Mutating a minibinder against the RNA-binding protein KhpA

The target, KhpA from the Microgenomates group (possibly one domain of it): MLNLTKYLVSNLVDHPESVLVTENIDESNTHLISITVDPVDMGKVIGKGGKIINAIRELVKVKAIKQGLRVRVMLTDQNQTDSSFPSAPPATLPENE

The starting binder, 63 residues long: SSELIKEIERFADEIKKKYGDEAEPAVEIIKMVVKNPGVPVEQLKELLEVVKDLKDFLDKKKG

This is the structural model for those sequences.
Amino acid sequence: MLNLTKYLVSNLVDHPESVLVTENIDESNTHLISITVDPVDMGKVIGKGGKIINAIRELVKVKAIKQGLRVRVMLTDQNQTDSSFPSAPPATLPENE
Amino acid sequence: SSELIKEIERFADEIKKKYGDEAEPAVEIIKMVVKNPGVPVEQLKELLEVVKDLKDFLDKKKG
Repeated sequence: MLNLTKYLVSNLVDHPESVLVTENIDESNTHLISITVDPVDMGKVIGKGGKIINAIRELVKVKAIKQGLRVRVMLTDQNQTDSSFPSAPPATLPENE
Repeated sequence: SSELIKEIERFADEIKKKYGDEAEPAVEIIKMVVKNPGVPVEQLKELLEVVKDLKDFLDKKKG
């Protein structure tokens, strides 16, 4: 999933060198794919009405389902890597115990 | 490499024709990515597999 996501995003942006894609597994065994891009490229990744980011989510989801995995995709910019993009973050500390 | 691009575009066009607006954003990304010059063959092969999997996923969901 990382290679596919990075490939798609890197081809959409002006600054592919700033593209960072990470994968973490939460307590629910859901693979969290975090996409970080340069702030100037956010609009290109989101697209009109969010249609580009939604399409990225659909393509990544299709690959995850074939692998038997649950996935969630988040998009952040380079300046807001600490901020949650959804209104509420998912479950907290996975490695607590 | 041009053969892979043609096959990817054929699958994307079939998906758009069959599923219309539901598939259009995904088809747009696929076509945009393959139009970039210098795309490695390995990435084209991976994209072709994803496009085939997207079609299968939509067929099961709509079938």

The site lay on the target's helices. It included nonpolar Leu4, Leu8, Leu12, Ile52, Ala55, Leu59, Val62 and Ile65, together with Tyr7, Asn11, Glu58 and the lysines Lys51, Lys63 and Lys66. The binder faced it with helix 2, helix 3 and the loop between them. All structures and outcomes here were computed, and no affinity was measured. Each mutant was made from the running best and compared with it.

1. P25E, D53E and F57M together were predicted to destabilize the complex greatly. In the starting binder, Pro25 lay against target Lys51, Asp53 formed a salt bridge with target Lys66, and Phe57 covered target Val62 and Ile65. The mutant could not be placed reliably, so its contacts were unknown. Losing a rigid proline or a broad aromatic face may have mattered, but neither was tested alone here.

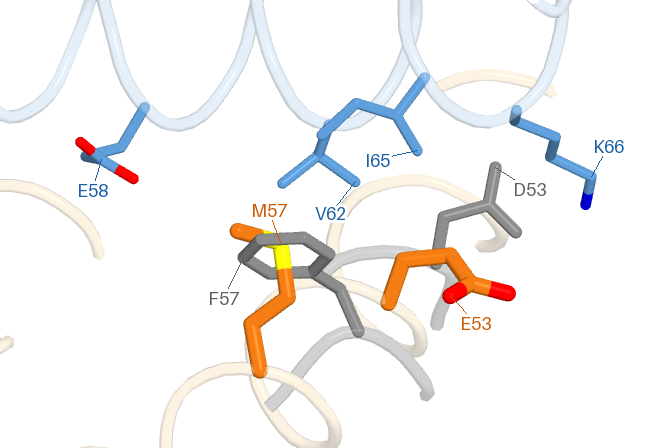
F57M and D53E near target Glu58, Val62, Ile65 and Lys66, with old side chains in gray, new ones in orange and target residues in blue. Only one of the repeated predictions is pictured each time, with dashes for its possible hydrogen bonds; the text goes by what most predictions agree on, which may be fewer bonds.

2. M32I, L44I and V50Y ranked worse. Binder Met32 had touched target Leu12, Leu44 had only grazed target Tyr7, and Val50 had sat on target Leu4 and Leu59. Again no trustworthy pose emerged. Tyrosine may have been too large or too polar for the space between those leucines, though that was only a guess.

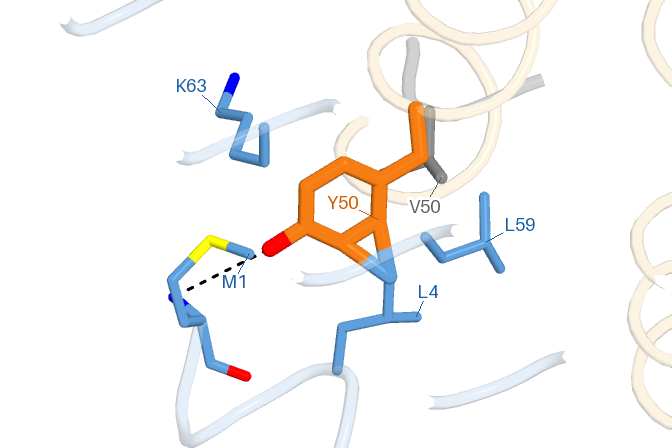
V50Y with target Met1, Leu4, Leu59 and Lys63.

3. V33A was predicted to stabilize the complex greatly and became the running best. Valine in helix 2 had pressed against target Tyr7, Leu8 and Asn11. Alanine kept only Tyr7, but its backbone now hydrogen-bonded to that residue. Binder Ile29 also reached target Leu8 and Asp53 reached target Val62, while Ala26 left target Leu59. The smaller side chain probably let the helix settle closer, and alanine also suits a helix better than branched valine does.

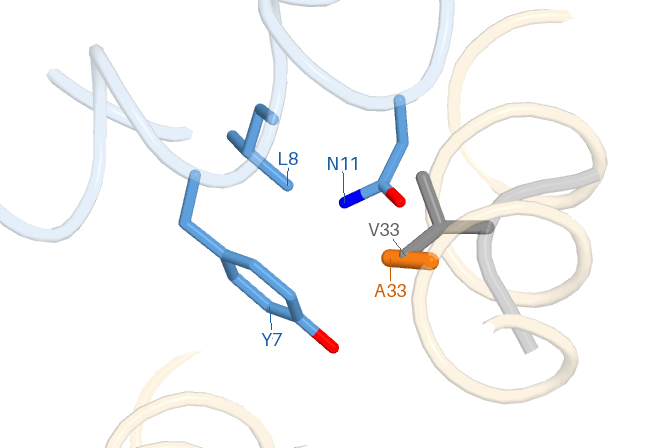
V33A beside target Tyr7, Leu8 and Asn11.

4. D56E left the ranking essentially unchanged and was not kept. The aspartate in helix 3 had no consistent partner, whereas the longer glutamate formed a salt bridge with target Lys66. Exposed charge pairs compete with water, which may be why this one earned nothing.

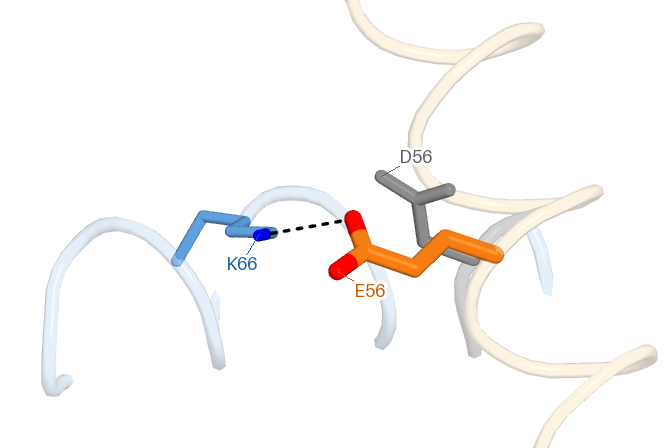
D56E and target Lys66.

5. E28F, Q43M and V50L were computed to be favorable, and all three were carried forward. Binder Phe28 found target Ile52, where glutamate had made no lasting contact. Met43 spread over target Asn3, Leu4 and Tyr7, of which glutamine had touched only Tyr7. Leu50 kept valine's partners, target Leu4, Leu59 and Lys63. Binder Ala26 and Ile29 also picked up target Leu59, although Glu46 lost its salt bridge to target Lys63. Fuller nonpolar coverage was the likely benefit, but the credit belonged to the set.

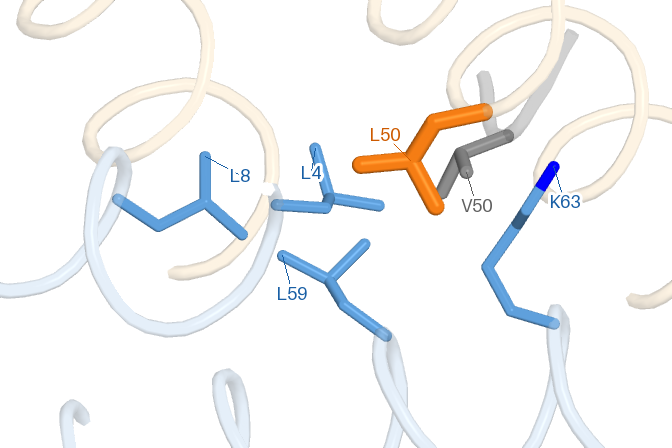
V50L among target Leu4, Leu8, Leu59 and Lys63.

6. The mutant with I30V, M32H and D53Y ranked worse. Binder Asp53 had paired with target Lys63 and Lys66; tyrosine lay against target Val62 and Lys66 but had no charge to offer. His32 gave up methionine's contact with target Leu12 and hardly reached Asn11, and Val30 lost a faint contact with target Leu59. Binder Glu46 replaced Glu49 as a partner of Lys63. Removing an acid from between the lysines was one plausible cost.

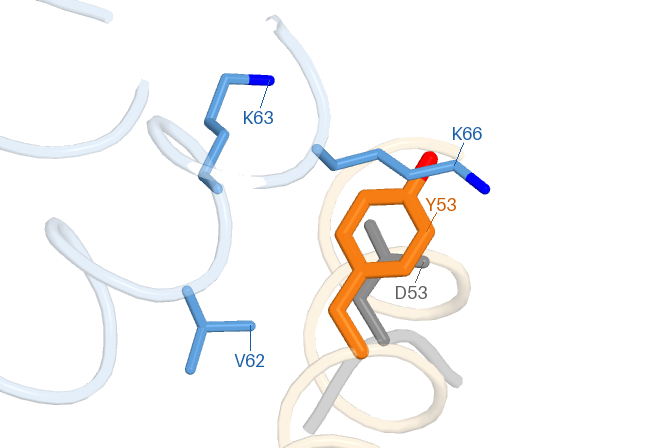
D53Y near target Val62, Lys63 and Lys66.

7. P25K, I29Y and I30F were computed to be strongly unfavorable. Binder Ile29 had been nestled among target Leu8, Leu12, Ile52, Ala55 and Leu59, with Ile30 brushing Leu59 and Pro25 on target Lys51. The mutant had no dependable pose. Two large rings may have overfilled this region, and the new lysine may have been repelled by Lys51.

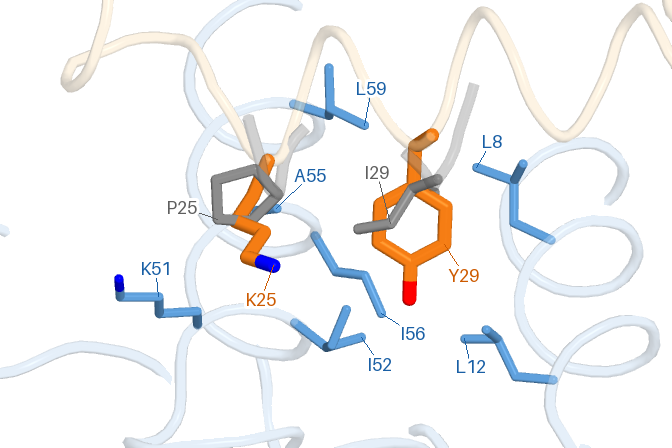
I29Y and P25K with target Leu8, Leu12, Lys51, Ile52, Ala55, Ile56 and Leu59.

8. I30V, A33R, L47R and L54F were predicted to destabilize the complex. Binder Arg33 lay on target Asn11 and lost alanine's hold on Tyr7. Arg47 hydrogen-bonded to target Tyr7 instead of packing against Leu4. Val30 settled on target Leu59, and Phe54 added target Glu58 to its Leu59 contact. Meanwhile, binder Ile29, Asn36 and Val39 lost contacts with target Leu12, Asn11 and Tyr7, respectively. The arginines may have wedged this end of the interface open.

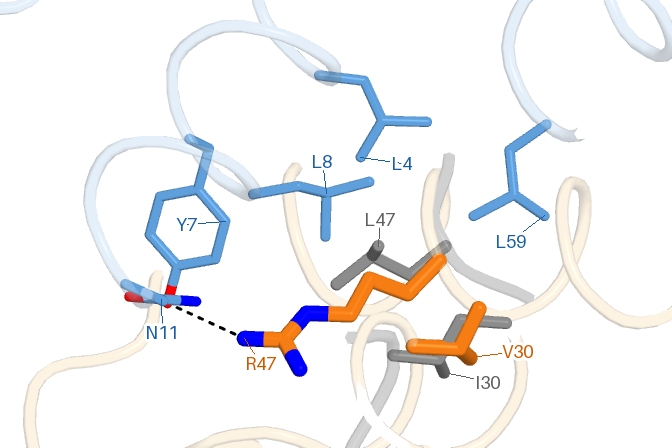
L47R and I30V with target Leu4, Tyr7, Leu8, Asn11 and Leu59.

9. F57Y was computed to be neutral, so the running best stood. Both rings, late in helix 3, covered target Glu58, Val62 and Ile65. The ring appeared to do the work, with the hydroxyl merely tolerated.

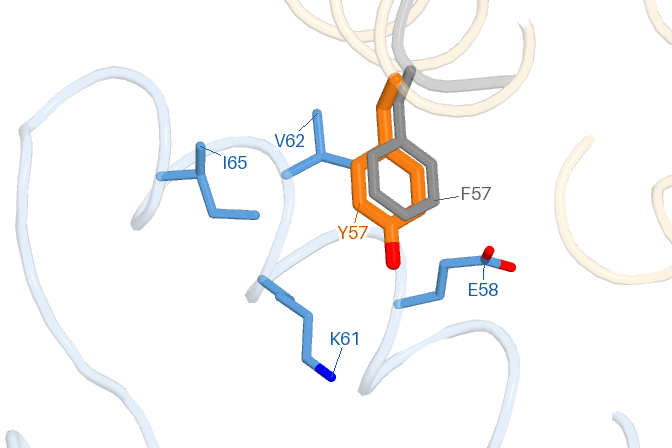
F57Y near target Glu58, Lys61, Val62 and Ile65.

10. With A26M, L47K and L54A, the design ranked far worse. Binder Met26 touched target Leu59 as alanine had, but Ala54 scarcely reached it and Ile29 lost it. Lys47 moved from target Leu4 to Tyr7, and binder Met43 also came off Leu4. Thinner packing on both target leucines, plus a charge beside a greasy patch, probably explained the drop.

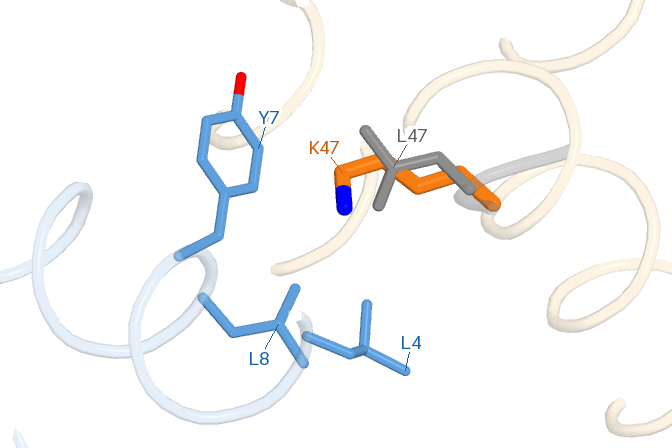
L47K beside target Leu4, Tyr7 and Leu8.

11. M32F, A33N and L54I were predicted to be strongly destabilizing. Binder Phe32 kept target Leu12 and added Asn11, while Ile54 stayed on target Leu59. Asn33 touched target Tyr7, Leu8 and Asn11, much as valine once had, and exchanged the backbone hydrogen bond to Tyr7 for a bond to Asn11. Binder Ala26 lost target Leu59, and Ile29 lost target Leu12. The result fitted the idea that position 33 had little room, however attractive the new contacts looked.

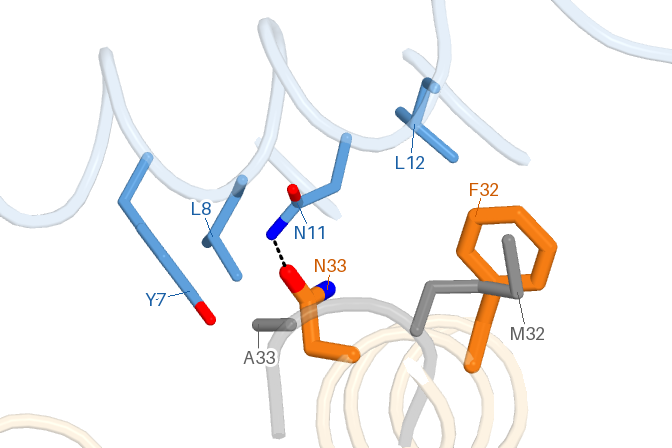
A33N and M32F with target Tyr7, Leu8, Asn11 and Leu12.

12. I15A, M32R and V39T ranked about level with the running best and were not kept. Binder position 15 had no regular target contact before or after. Arg32 traded methionine's packing on target Leu12 for packing on Asn11 and a hydrogen bond to its backbone. In the loop, Thr39 kept valine's contact with target Tyr7 and hydrogen-bonded to it, as did binder Asn36. However, binder Ala33 lost its bond to Tyr7 and Leu47 left target Leu4, so gains and losses may have cancelled.

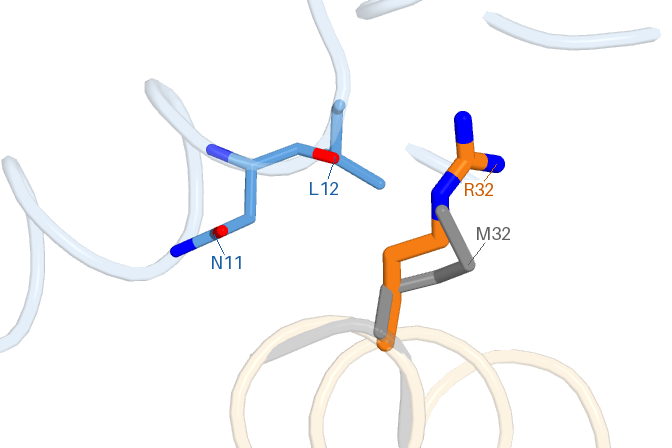
M32R beside target Asn11 and Leu12.

13. Y19F, V39T, F57Y and K60A ranked better and formed the new running best. Binder Thr39 and Asn36 again hydrogen-bonded to target Tyr7, replacing the bond from Ala33, and Ile30 packed against target Leu59. Tyr57 kept phenylalanine's partners, and binder positions 19 and 60 had no steady ones in either form. Since F57Y had been neutral alone and V39T part of a neutral set, the contacts did not identify the source of the gain.

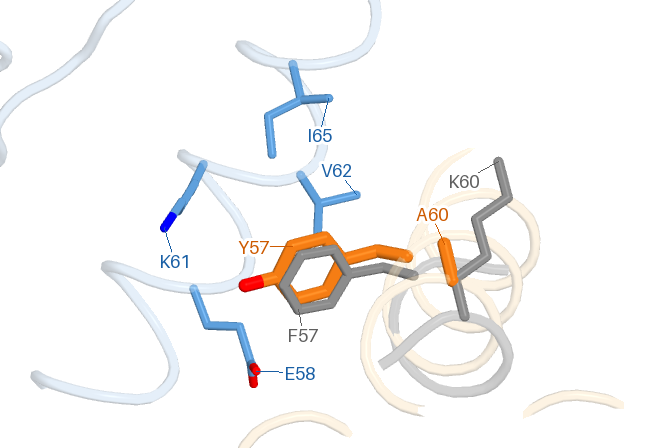
F57Y and K60A with target Glu58, Lys61, Val62 and Ile65.

14. E3Y, A26P and M32R made no appreciable difference to the predicted stability and were dropped. Binder position 3 stayed clear of the target. Pro26 added target Ala55 to alanine's Leu59 contact, Arg32 again left target Leu12 for the backbone of Asn11, and binder Ile29 lost target Ile52. Contacts seemed to be rearranged rather than improved.

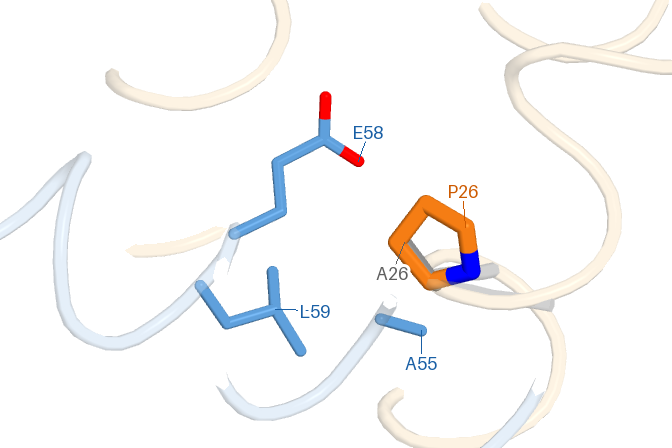
A26P near target Ala55, Glu58 and Leu59.

15. M43L, L54Y and L58Y were computed to be unfavorable. Both new binder tyrosines hydrogen-bonded to target Glu58, and Tyr54 added target Val62 while keeping Leu59. But Leu43 held only target Tyr7, losing methionine's reach to Leu4. Binder Ala26 and Ile30 came off target Leu59, and the hydrogen bond to Tyr7 from Asn36 gave way to one from Ala33. The new polar bonds apparently did not repay the lost packing.

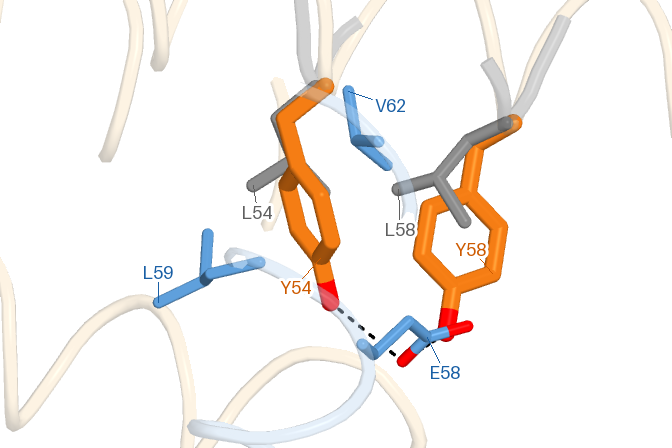
L54Y and L58Y with target Glu58, Leu59 and Val62.

16. I8T, M32R and E42S were predicted to stabilize the complex, and the running best took on all three. Binder Arg32 once more swapped target Leu12 for Asn11 and its backbone, and Ile29 lost target Ile52. Binder positions 8 and 42 had no persistent target contacts either way. The same arginine had appeared in two neutral mutants, so the contacts did not explain the gain; an indirect effect of the other mutations was possible.

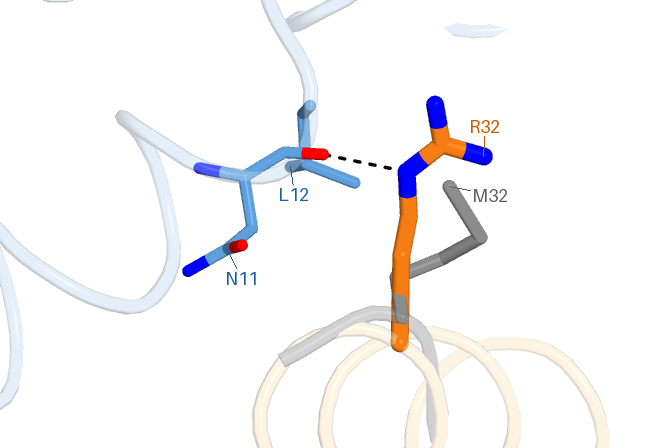
M32R with target Asn11 and Leu12.

17. P25A ranked much the same and was not adopted. Proline in helix 2 had rested on target Lys51, whereas alanine only skimmed target Lys51, Ile52 and Ala55. Proline was therefore dispensable, suggesting that mutants 1 and 7 suffered from the charges placed here or from their other mutations.

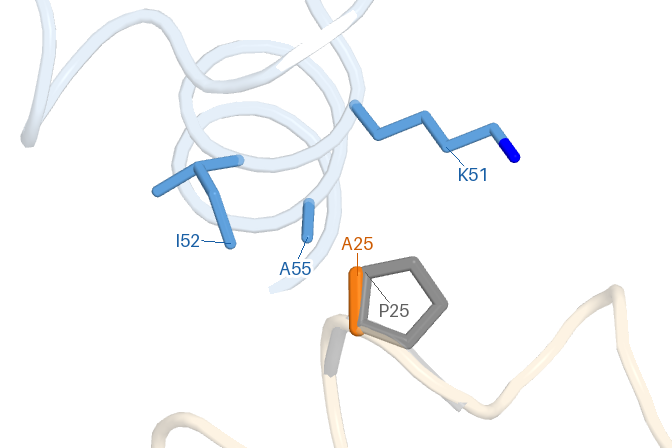
P25A near target Lys51, Ile52 and Ala55.

18. A26V, M43L, L50V and D53L were computed to be highly unfavorable. Binder Leu43 lost target Leu4, the shorter Val50 lost target Leu8, and Leu53 gave up the salt bridge to target Lys63 while lying on Val62 and Lys66. Val26 touched target Ala55 and Leu59, but binder Ile29, Ile30 and Leu54 all lost Leu59. Valine may have propped the helices away from it, and new contacts elsewhere, such as binder Phe28 on target Leu12, did not compensate.

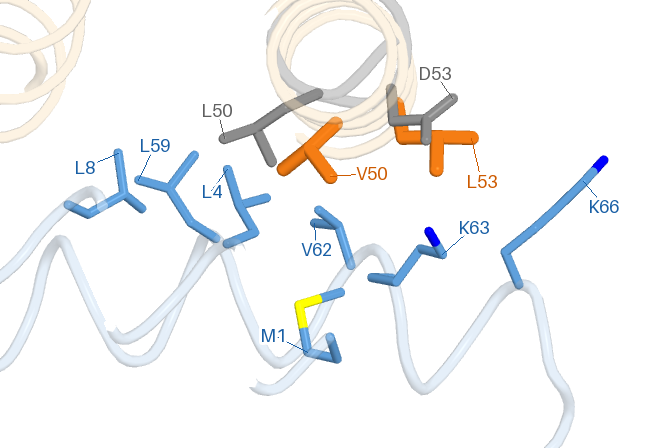
L50V and D53L with target Met1, Leu4, Leu8, Leu59, Val62, Lys63 and Lys66.

The overall best was mutant 16, which had a confidently modelled interface and ranked far better than the start. It carried I8T, Y19F, E28F, M32R, V33A, V39T, E42S, Q43M, V50L, F57Y and K60A.

Its sequence: SSELIKETERFADEIKKKFGDEAEPAVFIIKRAVKNPGTPVSMLKELLELVKDLKDYLDAKKG

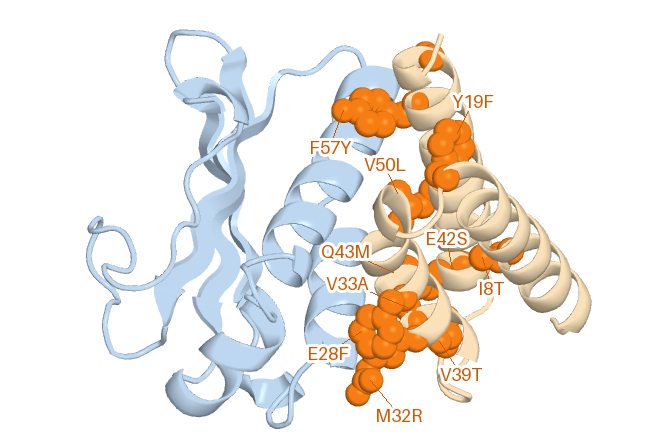
The whole final complex, with the target in pale blue, the binder in pale orange and side chains that differ from the start as orange spheres.

The predictions favored, most clearly, a small side chain at binder position 33, facing target Tyr7. Alanine there gave the only gain traced to a single mutation, and every variant with something larger ranked lower.

They also favored well-fitted nonpolar cover for target Leu4, Leu8, Leu12 and Leu59, supplied by binder Ala26, Ile29, Ile30, Met43, Leu50 and Leu54. Around that core sat binder Phe28 on target Ile52 and an aromatic ring at 57, either Phe or Tyr, over target Val62 and Ile65. At the polar rim, binder Arg32, Asn36 and Thr39 hydrogen-bonded to target Asn11 or Tyr7, and Asp53 and Asp56 paired with target Lys63 and Lys66.

The lower-ranked mutants argued against large rings at binder positions 29, 30 and 50, charges at 25 and 47, leucine at 43, and removing the acid at 53, although all of these were tested only in combinations. Extra hydrogen bonds or salt bridges did not reliably help, and mutants that lost packing on target Leu59 along with Leu4 were consistently predicted to bind less well.